# Substitutions in a nanobody designed against an EthD domain-containing protein

Target, an EthD domain-containing protein (possibly a single domain of it): MTVNATVLYPTEADATFDLDYYLKTHMPLVSKNWSKYGLKSWQVIQYQTAPDGSKPYNIGALLTWESADGLKNALAGEEAATVFGDVPNFSNKSPIFIAGDIVGTS

Starting nanobody (both chains numbered sequentially as shown): QVQLVESGGGMVQPGGSLRLSCAASGFNFSKYLMSWVRRAPGKGPEWVSDIYYPVNLKWYADSVKGRFTISRDNAKNTLYLQMNSLKPEDTALYYCARYRYKRGEKYDHWGQGTQVTVSS

The two are predicted to dock like this:
Amino acid sequence: MTVNATVLYPTEADATFDLDYYLKTHMPLVSKNWSKYGLKSWQVIQYQTAPDGSKPYNIGALLTWESADGLKNALAGEEAATVFGDVPNFSNKSPIFIAGDIVGTS
Amino acid sequence: QVQLVESGGGMVQPGGSLRLSCAASGFNFSKYLMSWVRRAPGKGPEWVSDIYYPVNLKWYADSVKGRFTISRDNAKNTLYLQMNSLKPEDTALYYCARYRYKRGEKYDHWGQGTQVTVSS
């Protein structure tokens, strides 16, 4: 069963995020290191302010994996240090991670 | 040098609760995905739950979702499994395992296990 990992970077007054680096360097690095574990695709989202005026997250990434085991193997593999170690090059805030089964598509 | 020591098993009636502990030593506990795996009598190993601290992810087998809760205390190098609403089919030897995917193997170290017996 395919799974999603969602990575969210918060909107905070002192938060900085280099989107160009993220798209051109970080996400290709993620693909290079994690495709062997079944990372199929990613989408990066720049969020809008919600109708109620709130914007809890600025940037999100949706990562589609072939399986939960693939995601676990990537996180437990040697390459995770390289992927997570790159975060300071584009963000001064730690992301929030969530994951789950993809239970429906169109 | 890596050591994993489980405790907290015992006999309990259906519907009861137990909390398992796994004391870890000899490695940087906080950086590893840790797992609970169980082995029922006459059966092979069955994965129960995983926890990965750096991004706070947890996974559960379908058979235990909503009943079992995995947690860890990195200051004490201890992994936990809270088991509620226990059923006879939960009877097994429960192992703490360090998850490290290498050469097709998921786990590189195991404890000796703690027995959980659920019977009326």

All structures and binding effects described here are computational predictions, and none comes from an experimental measurement.

(1) The Leu57Tyr substitution in the binder's CDR2 is predicted to be roughly neutral with respect to affinity for the target. Leu57 rests on the target strand residues Phe97, Ile98 and Ala99. Tyrosine gives up Ile98 but reaches the target's helical Leu71 and Leu75, while binder Trp59 exchanges target Lys72 for Val3, Ala68 and Ala99. These gains and losses may offset each other, and the starting design is retained.

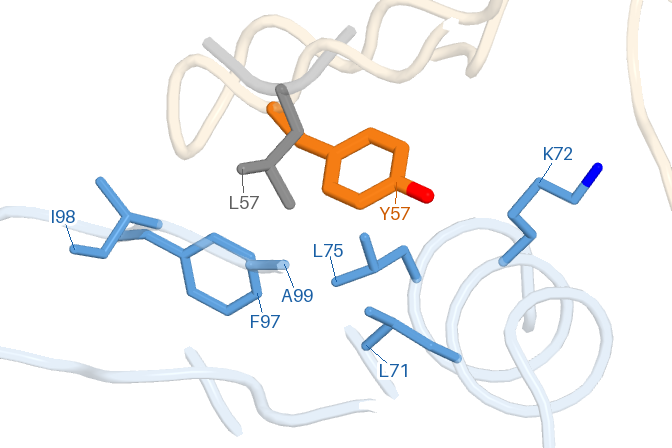
Leu57Tyr near target Leu71, Leu75 and Phe97 to Ala99, with the old side chain in gray, the new one in orange and target residues in blue. In every panel, a dashed line is a polar contact in that particular model; the text counts only contacts that most of the models share.

(2) The Tyr99Leu variant is expected to bind the target much more weakly than the starting design. In CDR3, Tyr99 lies against target Lys72 and Ala76 and forms a hydrogen bond with Asn73. Leucine has neither the ring nor the hydroxyl, which may explain why no reliable complex is obtained.

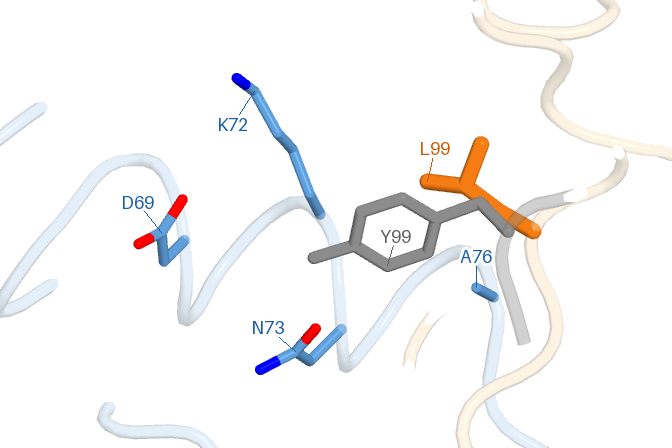
Tyr99Leu with target Asp69, Lys72, Asn73 and Ala76.

(3) In the predictions, Tyr52Gln underperforms the starting design by a wide margin. Tyr52, in CDR2, contacts target Leu75 and hydrogen-bonds to its backbone. Glutamine can also form hydrogen bonds, but it is flexible and probably a poor cover for leucine. The variant cannot be placed on the target with confidence.

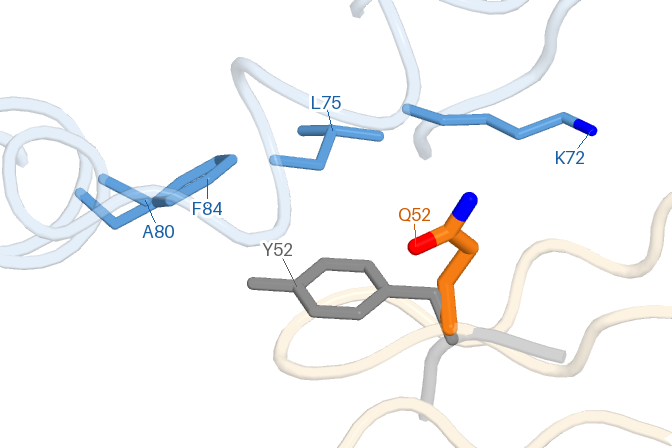
Tyr52Gln with target Lys72, Leu75, Ala80 and Phe84.

(4) Leu33Met, in CDR1, is likely a large improvement. Leucine touches only target Lys72, whereas methionine extends along the same helix to Leu75 and Ala76 as well. Binder Tyr101 also gains a main-chain hydrogen bond to the backbone of target Ala76. The longer, unbranched side chain appears to follow the helix surface more closely, and Met33 is carried forward.

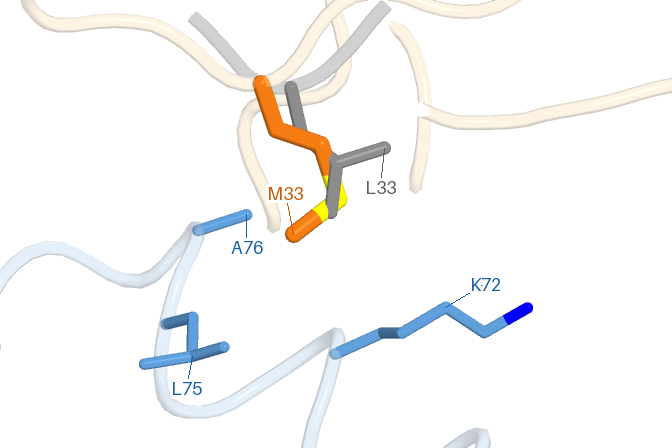
Leu33Met with target Lys72, Leu75 and Ala76.

(5) The Lys58Ile substitution leaves predicted affinity about level with that of the best design so far. Neither residue makes a persistent target contact from this CDR2 position, which is consistent with the lost charge mattering little. Lys58 is kept.

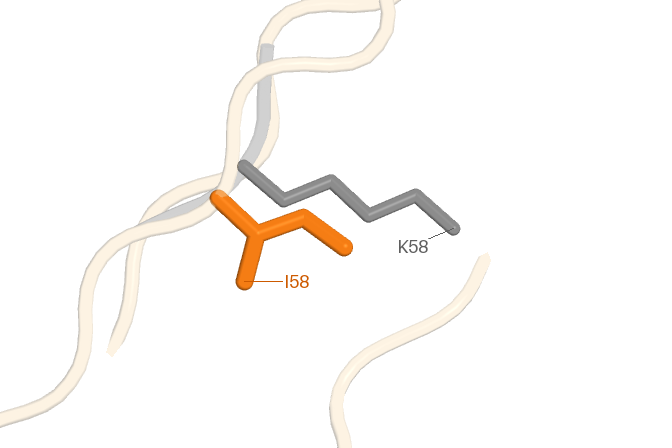
Lys58Ile, with no target residue near enough to be drawn.

(6) The Trp59Tyr variant is predicted to bind far worse. In the best design so far, this CDR2 tryptophan lies against target Lys72, but with tyrosine the binding arrangement becomes uncertain. The broad indole may cover the lysine's hydrocarbon chain in a way that a single ring cannot.

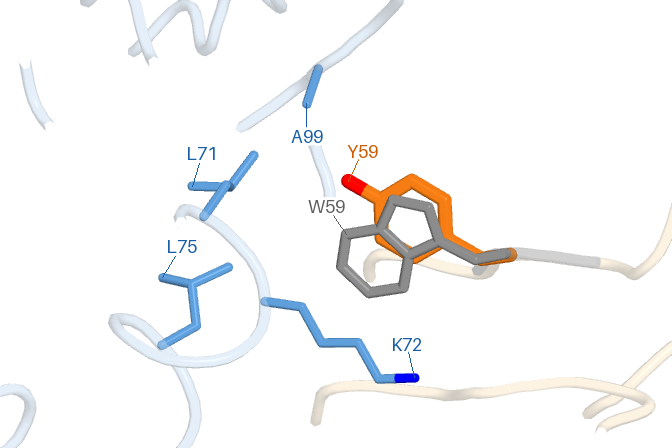
Trp59Tyr with target Leu71, Lys72, Leu75 and Ala99.

(7) Lys106Arg, in CDR3, is computed to fall far behind the best design so far. Both lysine and arginine form a salt bridge with target Asp69, so the contacts do not explain the loss. Preserving the positive charge is evidently insufficient.

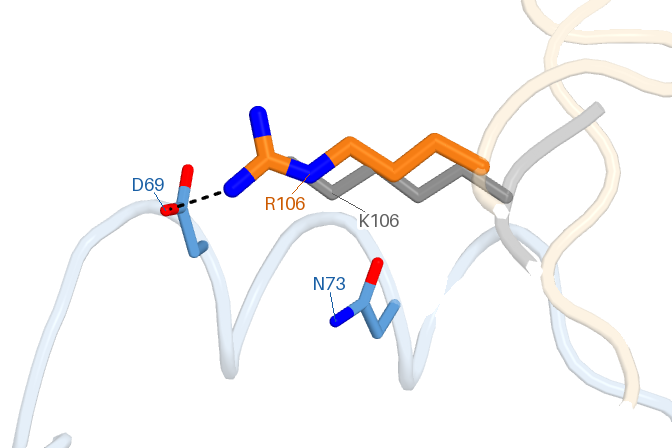
Lys106Arg with target Asp69 and Asn73.

(8) Leu57Trp is likely a major setback. Tryptophan keeps leucine's contacts with target Phe97, Ile98 and Ala99 and adds Leu71 and Leu75, so lost contacts are not the explanation. Since tyrosine is tolerated here in the starting design, the larger indole may exceed the space that is comfortably available.

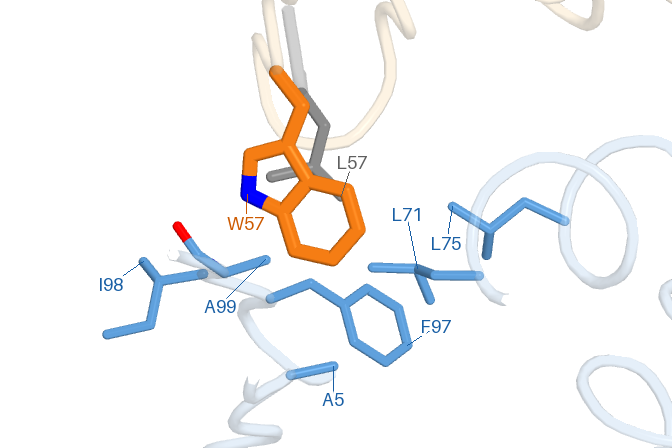
Leu57Trp with target Ala5, Leu71, Leu75 and Phe97 to Ala99.

(9) The Tyr99Met substitution sharply reduces predicted affinity and yields no dependable model of the complex. Like leucine, methionine lacks the ring and hydroxyl with which tyrosine meets target Lys72, Ala76 and Asn73. Its flexibility apparently does not compensate.

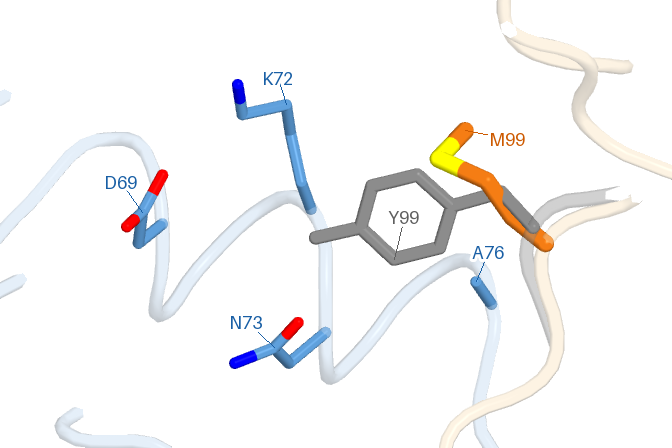
Tyr99Met superimposed on the earlier design's pose, with target Asp69, Lys72, Asn73 and Ala76.

(10) The Arg100Leu variant is expected to bind less well than the best design so far. This CDR3 arginine only grazes target Ala76 and Glu78, and leucine retains just the marginal contact with Ala76. A weak attraction to the acidic Glu78 may be lost, although such faint contacts make that explanation tentative.

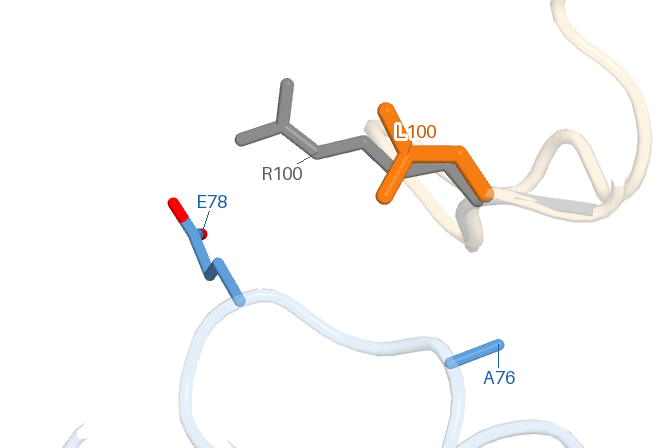
Arg100Leu with target Ala76 and Glu78.

(11) As modelled, Tyr99Thr greatly underperforms the best design so far. No well-defined complex emerges. Threonine has a hydroxyl but is probably too short to reach target Asn73 while covering Lys72 and Ala76. Together with the leucine and methionine variants, this suggests that the site favors tyrosine's combination of reach, flat surface and polar tip.

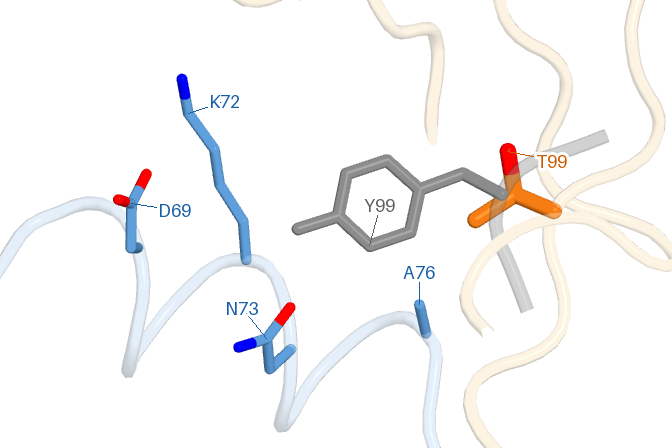
Tyr99Thr with target Asp69, Lys72, Asn73 and Ala76.

(12) Tyr52Ile is likely a severe setback. Tyr52 still rests on target Leu75 in the best design so far, whereas the isoleucine variant has no clear placement. Since both polar glutamine and nonpolar isoleucine fare poorly, the shape of the aromatic ring may be what matters.

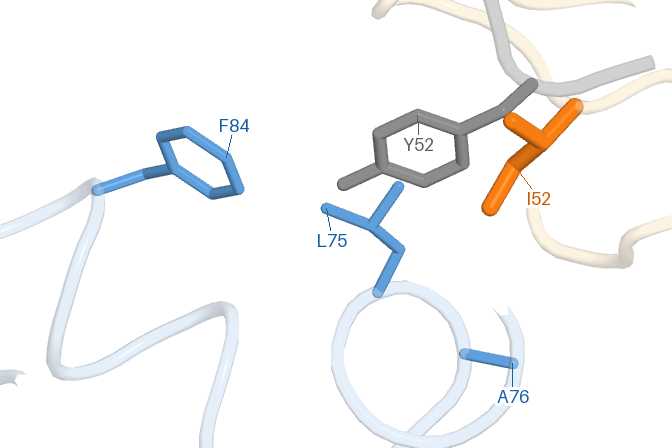
Tyr52Ile with target Leu75, Ala76 and Phe84.

(13) The Arg103Asn substitution in CDR3 enhances predicted affinity for the target. Neither side chain engages the target consistently, so direct contacts do not account for the gain. An effect on loop conformation or overall charge is possible. Asn103 joins Met33 in the best design so far.

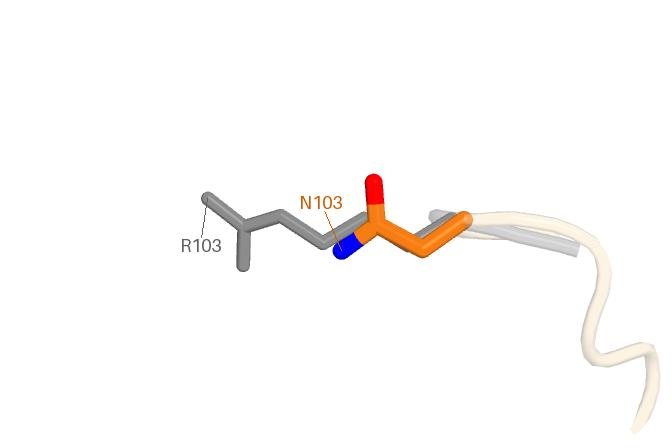
Arg103Asn, with no target residue within drawing distance.

(14) The Lys106Asn variant is predicted to bind much more weakly. The salt bridge to target Asp69 disappears, and the shorter, neutral asparagine merely brushes target Asn73. Target Ala76 also loses its contact with binder Met33 and its backbone hydrogen bond to binder Tyr101, suggesting that the change loosens the fit farther along the helix.

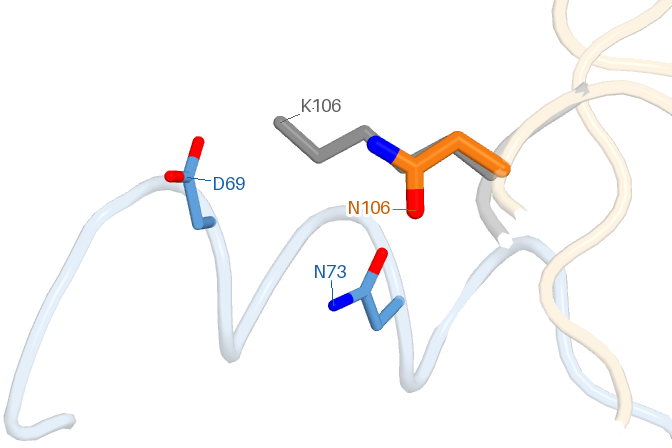
Lys106Asn with target Asp69 and Asn73.

(15) Tyr101Leu, in CDR3, trails the best design so far by a large computed margin. Tyrosine contacts target Tyr37 and Asn73, and its backbone hydrogen-bonds to that of Ala76. Leucine keeps only the Asn73 contact, and binder Met33 and Tyr99 both lose touch with target Ala76. The ring may therefore help to seat the surrounding interface.

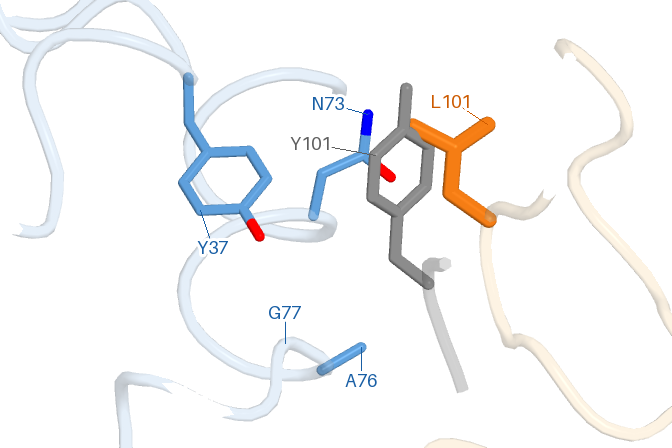
Tyr101Leu with target Tyr37, Asn73, Ala76 and Gly77.

(16) Val55Trp, in CDR2, is likely an improvement. In the best design so far, valine touches only target Phe97. Tryptophan adds target Phe84 and Ile96 and forms a hydrogen bond to the backbone of Pro95. The indole plausibly suits this patch because it combines a broad nonpolar face with an NH donor. Trp55 is carried forward with Met33 and Asn103.

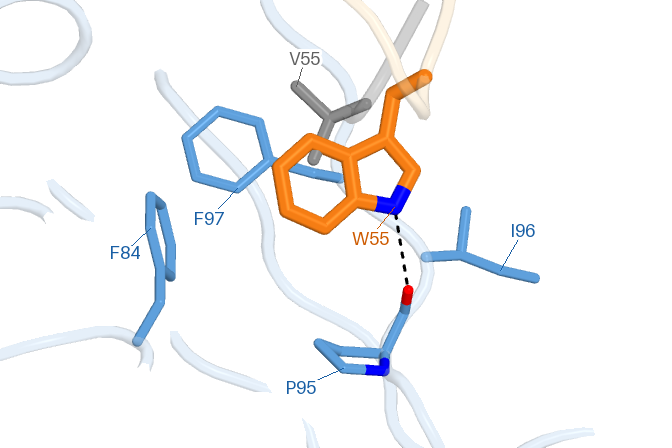
Val55Trp with target Phe84, Pro95, Ile96 and Phe97.

(17) The Met33Ile substitution reduces predicted affinity. Like the original leucine, isoleucine contacts target Lys72 but misses Leu75 and Ala76. Binder Trp55 also loses its hydrogen bond to target Pro95, and binder Leu57 trades target Ile98 for Ala99. Both branched residues thus seem to lack the reach of methionine.

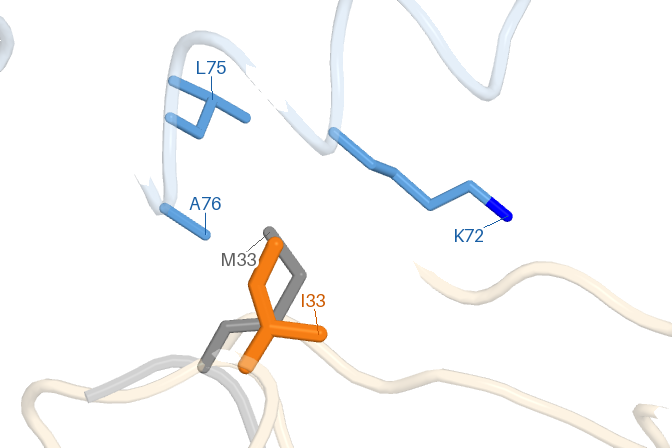
Met33Ile with target Lys72, Leu75 and Ala76.

(18) The Trp59Asp variant is expected to bind far less tightly. Aspartate maintains contact with target Lys72 and even adds a salt bridge to it. That lysine already pairs with binder Asp50, however, so a second carboxylate may offer little in return for the lost indole surface. This reading also fits the poor result with tyrosine.

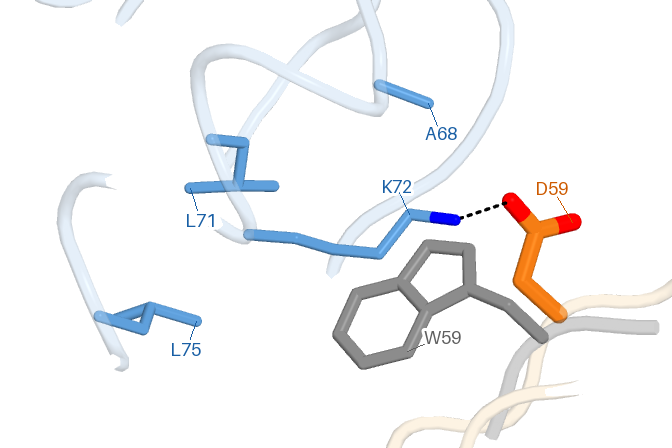
Trp59Asp with target Ala68, Leu71, Lys72 and Leu75.

(19) Asn103Asp approximately matches the best design so far in the predictions. Neither residue has a lasting contact with the target, and adding a negative charge brings no evident benefit. Asn103 is retained.

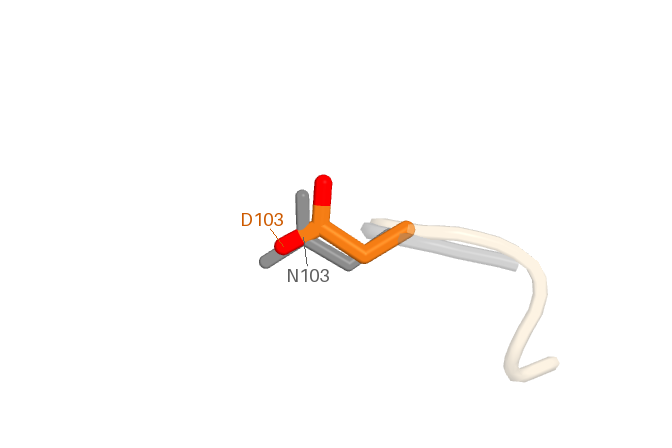
Asn103Asp, with no target residue close enough to be shown.

The best design overall carries Leu33Met, Val55Trp and Arg103Asn. It is predicted to be far better than the starting design, and its interface is modelled with confidence.

Final nanobody: QVQLVESGGGMVQPGGSLRLSCAASGFNFSKYMMSWVRRAPGKGPEWVSDIYYPWNLKWYADSVKGRFTISRDNAKNTLYLQMNSLKPEDTALYYCARYRYKNGEKYDHWGQGTQVTVSS

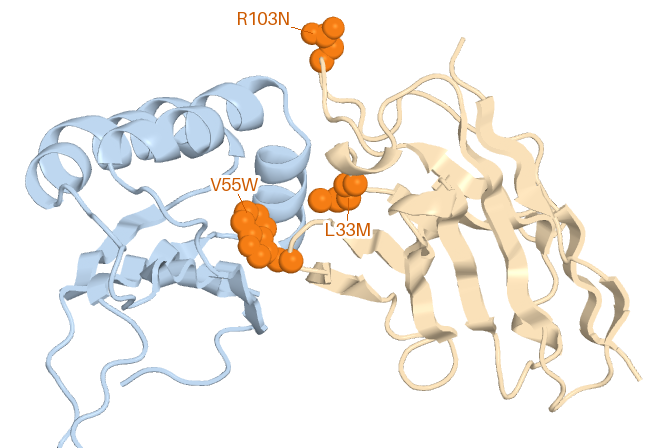
The final complex, with the target in pale blue, the binder in pale orange and the side chains that differ from the start as orange spheres.

The predictions favor a binder that covers the target helix from Asp69 to Ala76 and the nearby strand around Phe97. On the helix, target Lys72 is surrounded by the binder's unbranched Met33, aromatic Trp59 and Tyr99, and acidic Asp50, the last of which is not varied here. Binder Tyr52 covers target Leu75, binder Tyr101 spans target Tyr37 and Asn73, and target Asp69 is best paired with lysine at binder position 106. On the strand, the favored binder residues are a large hydrogen-bonding aromatic at 55 and a moderately sized hydrophobic residue at 57, where tyrosine is also tolerated. At positions with little or no contact, arginine is preferred to leucine at 100, and asparagine or aspartate to arginine at 103.

The predictions argue against replacing the binder's tyrosines at 52, 99 and 101 with nonaromatic residues, shrinking Trp59, using branched residues at 33 or placing tryptophan at 57. Neither additional contacts, as in Leu57Trp, nor a conserved charge, as in Lys106Arg, ensures that predicted affinity is maintained.